Designing a minibinder against an SseB N-terminal domain-containing protein

The target is an SseB protein N-terminal domain-containing protein from Bacillota.

Target sequence: MLGIFIEKQDEESVVNFLETLLSHTVFIPVFKDGKPDILADMDGERFYPVFTQIEEAQDEYVDVQWEELPFPDVLDRLENIETVDAVVVNPFTENVRLPEELIRGLREQIKTM

Starting binder: MSALGRVIARLLREVGWEALLEPQAVFRATYDPDEGVYTIEVLFKPPGMSDEEAKRRAREALLRLLREDGLIAEGEEPAIIIEVRKRR

Predicted structure:
Amino acid sequence: MLGIFIEKQDEESVVNFLETLLSHTVFIPVFKDGKPDILADMDGERFYPVFTQIEEAQDEYVDVQWEELPFPDVLDRLENIETVDAVVVNPFTENVRLPEELIRGLREQIKTM
Amino acid sequence: MSALGRVIARLLREVGWEALLEPQAVFRATYDPDEGVYTIEVLFKPPGMSDEEAKRRAREALLRLLREDGLIAEGEEPAIIIEVRKRR
């Protein structure tokens, strides 16, 4: 079972969450045309949805192919996609937003490991 | 704290870790060029947000996105249909 969640509303819990995420696989929905989903928030920022378990997507995605891959590979894949470089983890439950600046920093750290 | 954890902590301080935990309403927008209508589906609302508030904010966010992308002019009012997705 994946225990990837934020335990408390503090910095240490967020650090632990991200560190755990970086060592685990996640799920992304891929539509029939081969495209991933893109969502927006109320500030008009666009994000890619990422799920720690397929169950976190509830029943939103029908007739999609679920792709499971290491979270670092998601970060690498997003580098090659045009204008959207931010991620929302479990958007319909925990709703954890990883803004572009954070994603870029994480991607850079992975390259030096 | 691990070495990786220290790097992550530094990145979070630059971004503001609290912002990652602030729940935000999430929507998907699609455009039907034949009907000239945008459809907004609100897929998640933070606790305590009404459907009416979610629809209002999603409409405002879509209009902002369309203006930024140059798809509508300032003050232009495109046709928009908004639905709030029910969750179990």

All structures and binding effects described here are computed predictions, and none has been measured.

Problem, round 1: What does L11E, in the binder's first helix, do to the starting design, our first incumbent?

Solution: Computed binding holds steady. Leucine packs against target L102, G105 and L106, while glutamate trades L102 for Q109. This spot may be open enough to tolerate a charge, but the swap is not kept.

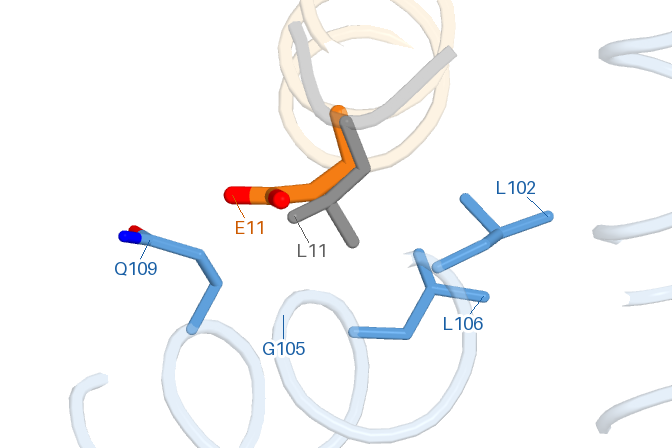
L11E beside target L102, G105, L106 and Q109, with the old side chain gray, the new one orange and the target blue. Throughout, dashed lines are the polar contacts of just the one model drawn; the text follows the consensus of the predictions, so the two can differ.

Problem, round 2: How do A19G and L20A in the second helix fare with A54G in the third?

Solution: The variant scores far below the incumbent, and the model cannot place it reliably. Both original alanines only graze the target, whereas L20 nestles against target L98, P99 and L102 and forms a backbone hydrogen bond with R97. Losing that hydrophobic bulk is a plausible cause, though the glycines could also loosen their helices.

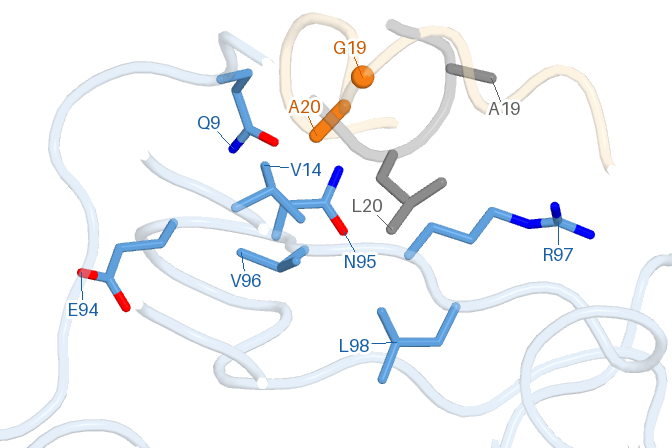
L20A and A19G near target V96, R97 and L98.

Problem, round 3: What follows from A19S, the loop swap E22K and the first-strand swap R28K?

Solution: A much weaker binder is expected. Positions 19 and 22 lose only marginal contacts. R28 forms salt bridges with target D37 and E60 and rests on L39, but lysine retains just D37. Arginine's broad charged tip may be needed to span both acids.

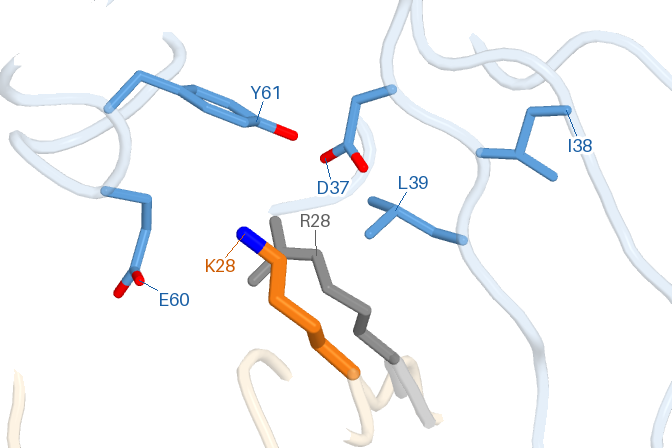
R28K with target D37, L39 and E60.

Problem, round 4: Does the binder accept L12T along with the strand swaps F27W and L43I?

Solution: Predicted binding drops sharply. L12 fills a hydrophobic patch of target V14, V15, L18 and L102 that the smaller threonine hardly reaches. W27 preserves phenylalanine's contacts, while I43 keeps target F92 but loses E60. The underfilled patch is the leading suspect.

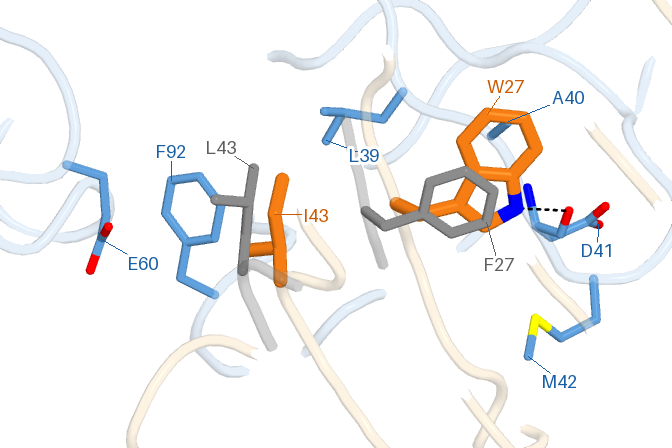
F27W and L43I near target A40, D41, M42, E60 and F92.

Problem, round 5: What about D69E, in the third helix?

Solution: It scores level with the incumbent, which stays. Either acid pairs with target R46, so the extra length seems unimportant.

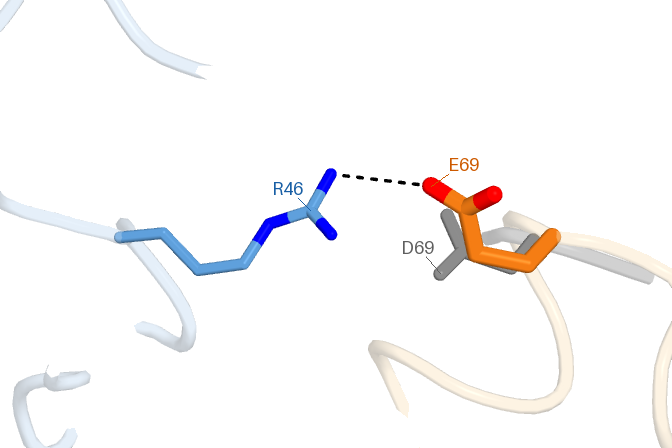
D69E beside target R46.

Problem, round 6: How do L4Y and G5Y in the first helix combine with the loop swap Q24S?

Solution: Predicted binding is about the same. Position 4 moves from target E19 and L22 to M113, and Y5 settles on V15. S24 gives up glutamine's packing on target D41 but keeps the backbone hydrogen bond to N95. Gains and losses may cancel, and nothing is carried forward.

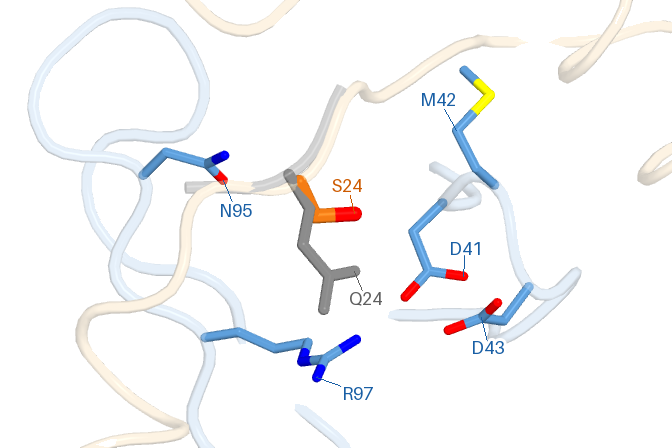
Q24S near target D41 and N95.

Problem, round 7: What happens with A25K in the loop, F44M in the second strand and A54L?

Solution: The design is far less likely to bind, by the model, and has no dependable bound arrangement. A25 and A54 sit by target M42, where longer side chains might crowd, and F44 loses the ring that lay against target F92 and N95. The blame cannot be divided.

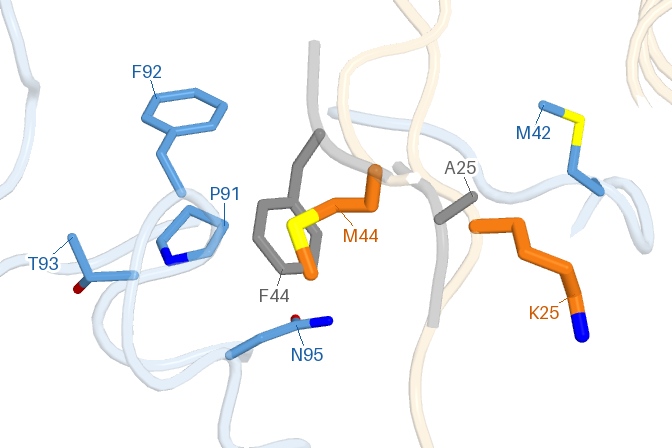
F44M and A25K near target M42, F92 and N95.

Problem, round 8: What does Q24R do by itself?

Solution: It is predicted to improve binding and becomes the incumbent. Glutamine packs on target D41, whereas arginine forms salt bridges with D41, D43 and E45 while keeping the backbone bond to N95. Binder A25 also gains a backbone hydrogen bond with target M42, and binder R57 a salt bridge with D43. Matching this acidic stretch apparently outweighs the like charge of nearby target R97.

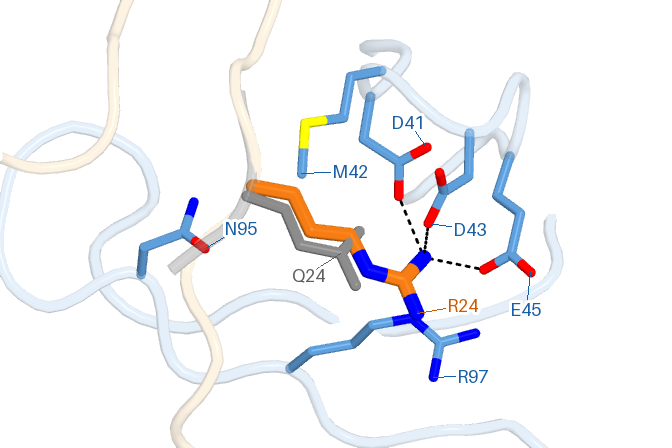
Q24R among target D41, D43, E45, N95 and R97.

Problem, round 9: Does reversing a first-helix charge with E14K matter?

Solution: Computed binding hardly moves, and the swap is dropped. Glutamate has no lasting contact in the incumbent, and lysine only brushes target E101, probably too loosely to count.

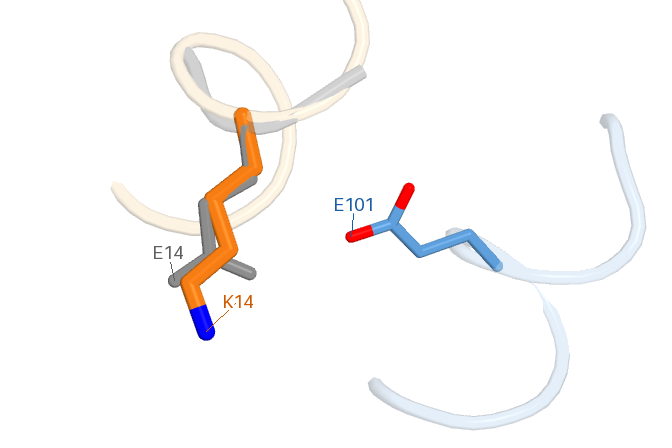
E14K near target E101.

Problem, round 10: How does L21F fare in the second helix?

Solution: It scores below the incumbent. The ring keeps leucine's contacts with target I6, Q9 and V14 and adds V96, but binder P23 and R24 lose their hold on target N95. The added bulk may push the neighbouring loop out of place.

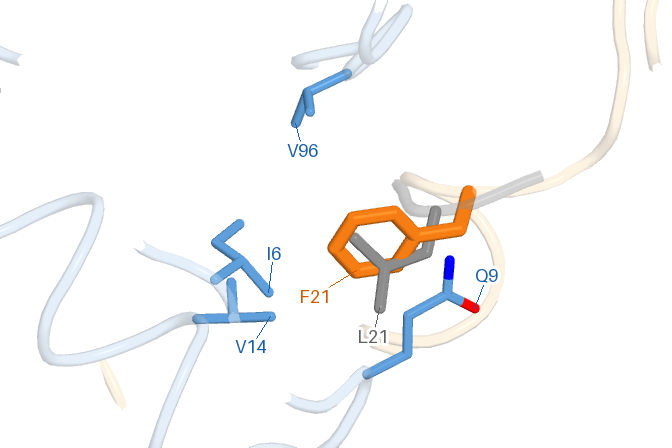
L21F among target I6, Q9, V14 and V96.

Problem, round 11: What comes of R57N and L65F in the third helix, plus R88F at the binder's end?

Solution: Computed binding goes down. N57 loses the salt bridge to target D43, and F65 keeps target R46 but leaves G44. Binder D69 also parts from R46, while position 88 had little contact to lose. The broken charge pairs may contribute.

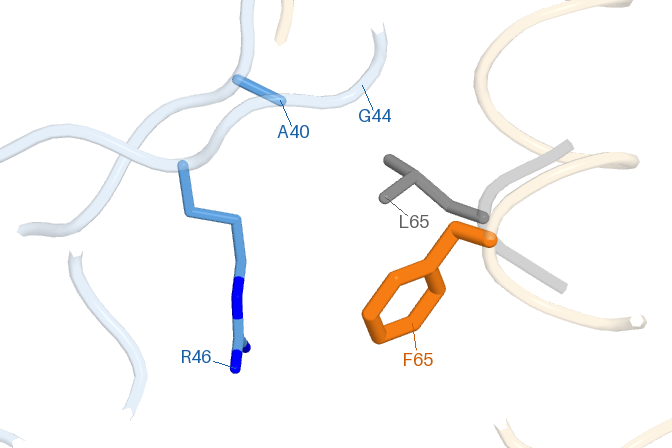
L65F near target G44 and R46.

Problem, round 12: And L65I alone?

Solution: No real change is predicted, so leucine stays. Both side chains lie against target G44 and R46, as might be expected from their matching size and hydrophobicity.

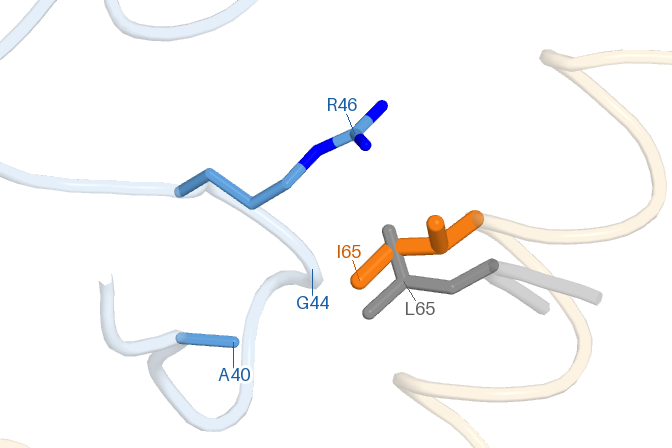
L65I near target G44 and R46.

Problem, round 13: What is the effect of W17Y and L21T in the second helix, together with D69S?

Solution: The trio is predicted to impair binding. Y17 keeps tryptophan's contacts with target Q9, D10 and E11 and adds a hydrogen bond. T21, however, exchanges packing on target I6, Q9 and V14 for a hydrogen bond to Q9, and S69 abandons target R46. The new polar bonds seemingly fail to repay those losses.

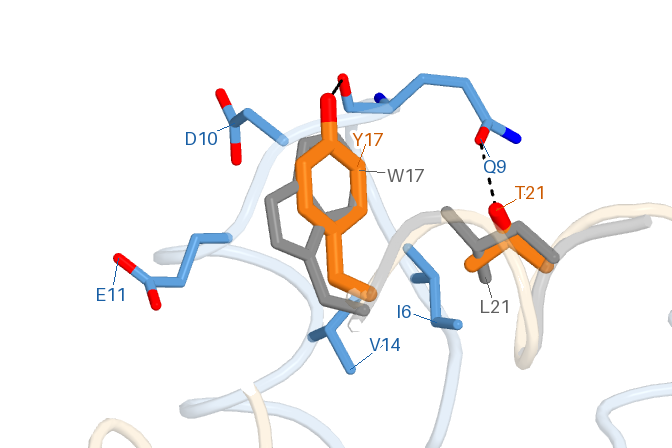
W17Y and L21T near target I6, Q9, D10, E11 and V14.

Problem, round 14: Does the loop swap D34E make a difference?

Solution: The model rates the two designs alike, and the incumbent remains. Neither acid makes steady contact with the target.

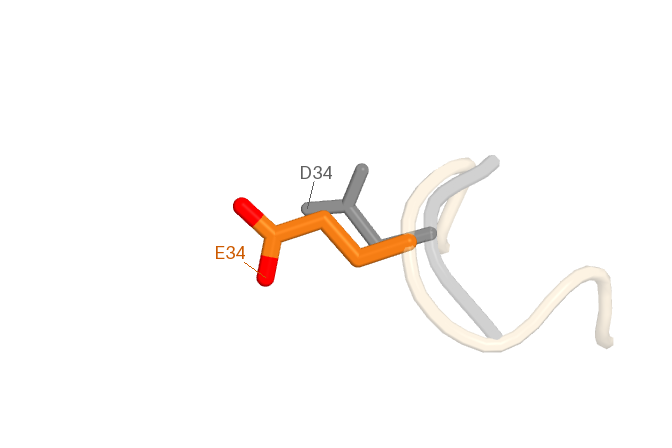
D34E, with no target residue close enough to draw.

Problem, round 15: What does F44Y do?

Solution: Expected binding is essentially unchanged, and phenylalanine stays. Both rings lie against target F92 and N95, and the hydroxyl brings no evident benefit.

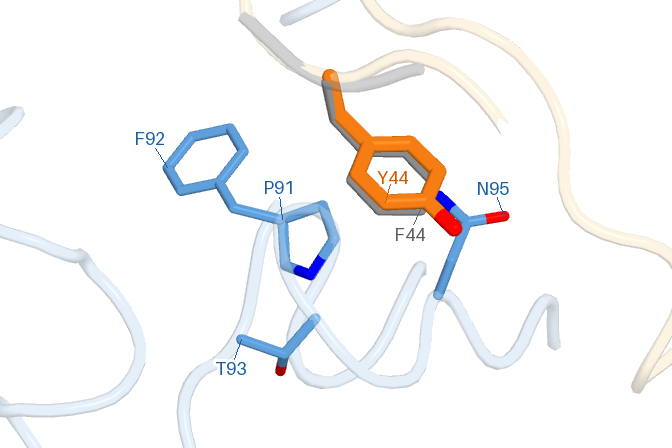
F44Y beside target F92 and N95.

Problem, round 16: How do S2Y, near the binder's start, L12Y and R24Q perform?

Solution: They score far below the incumbent. Y2 loses serine's hydrogen bond to target E19. Y12 shifts toward target E11, keeping V14 but leaving V15, L18 and L102, and Q24 surrenders arginine's salt bridges. Undoing round 8 probably costs something, and tyrosine appears to fit leucine's patch poorly.

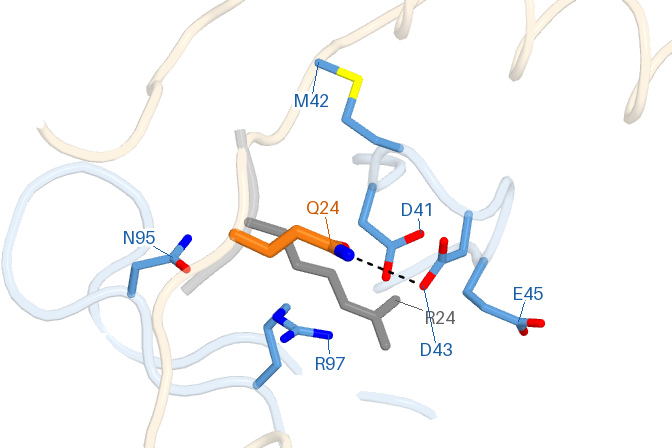
R24Q among target D41, D43, E45 and R97.

Problem, round 17: What happens with A25V, E68R in the third helix and R85K in the final loop?

Solution: This is expected to be a stronger binder, and all three swaps enter the incumbent. V25 keeps alanine's packing and backbone bond with target M42, and K85 pairs with target D59 as well as arginine's partner E60. Yet position 68, previously out of contact, now puts a positive charge near target R46, and binder R24 loses its bridges to D41 and E45. The contacts do not clearly explain the gain, and no swap can be credited alone.

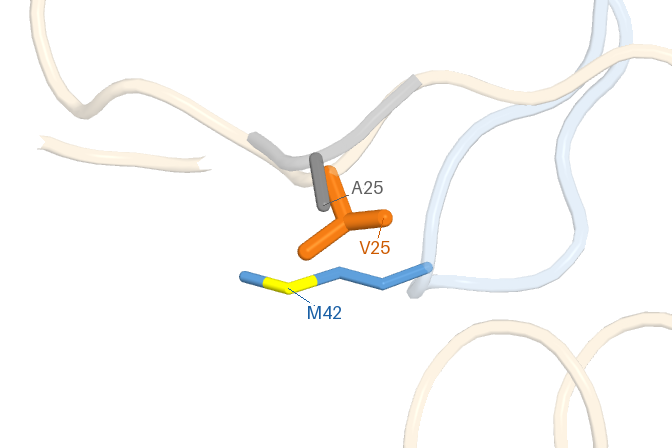
A25V beside target M42.

Problem, round 18: How does A9N in the first helix fare with L20W and R28A?

Solution: Computed binding falls steeply. N9 gains a hydrogen bond to target E11, but W20 leaves the R97, L98, P99 and L102 site for Q9. Binder L21 loses target I6, V14 and V96, and A28 cannot bridge target D37 and E60. Tryptophan may be too large for leucine's place, compounding the lost charge.

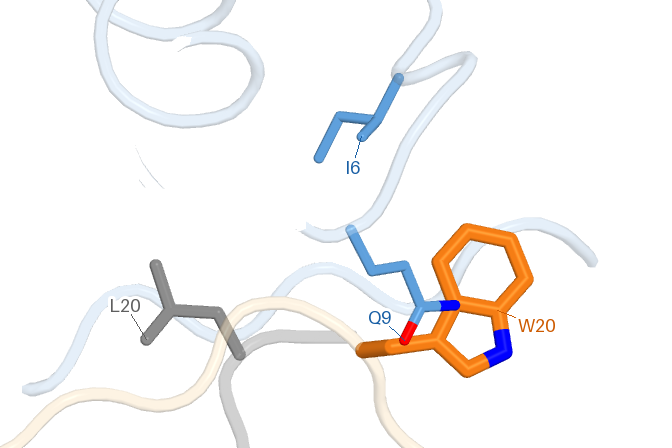
L20W near target I6 and Q9, with the old binder laid onto the new pose.

Problem, round 19: What does W17I do?

Solution: It scores about even with the incumbent and is not adopted. Isoleucine keeps target D10 and E11 and trades Q9 for V14, suggesting that an aromatic ring is optional here.

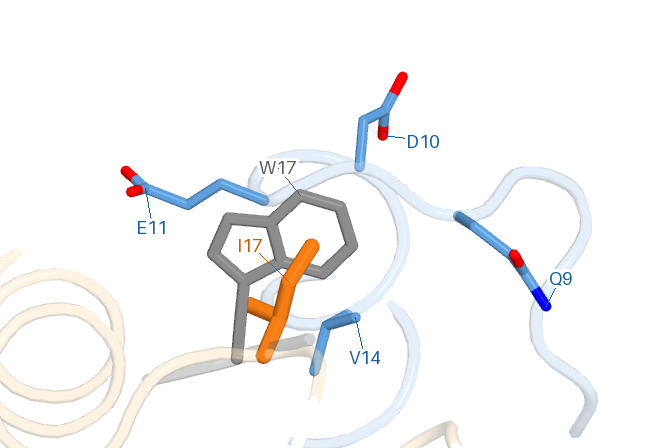
W17I near target Q9, D10, E11 and V14.

The best design overall comes from round 17 and carries Q24R, A25V, E68R and R85K. It scores above the starting binder, with a confidently predicted interface.

Final binder: MSALGRVIARLLREVGWEALLEPRVVFRATYDPDEGVYTIEVLFKPPGMSDEEAKRRAREALLRLLRRDGLIAEGEEPAIIIEVKKRR

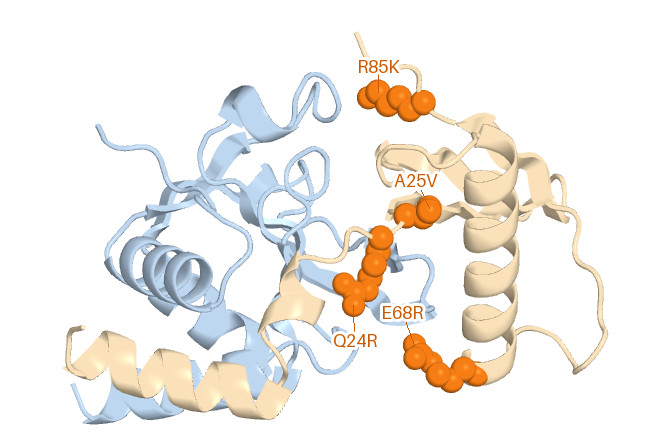
The final complex, with the target pale blue, the binder pale orange and side chains that differ from the start as orange spheres.

For this target, the predictions favor leucine-sized hydrophobic side chains at binder positions 12, 20 and 21, against the surface that includes target V14, L18, L98 and L102. Both smaller and larger replacements accompany predicted losses, although only L21F is tested alone. They also favor binder backbone bonds from positions 25 and 27 to target M42 and A40, a compact side chain at 25, and a ring at 44 against target F92.

The favored charges are arginine at binder 24, facing the acidic stretch around target D43, arginine at 28 between target D37 and E60, a positive residue at 85 near target D59 and E60, and an acid at 69 for target R46. Arginine at 24 has the clearest support. Binder positions 11, 14, 17 and 34 tolerate the single swaps tried. By the model, the things to avoid are shrinking or overfilling the leucine sites, trading their packing for polar contacts, and giving up the arginines at 24 and 28.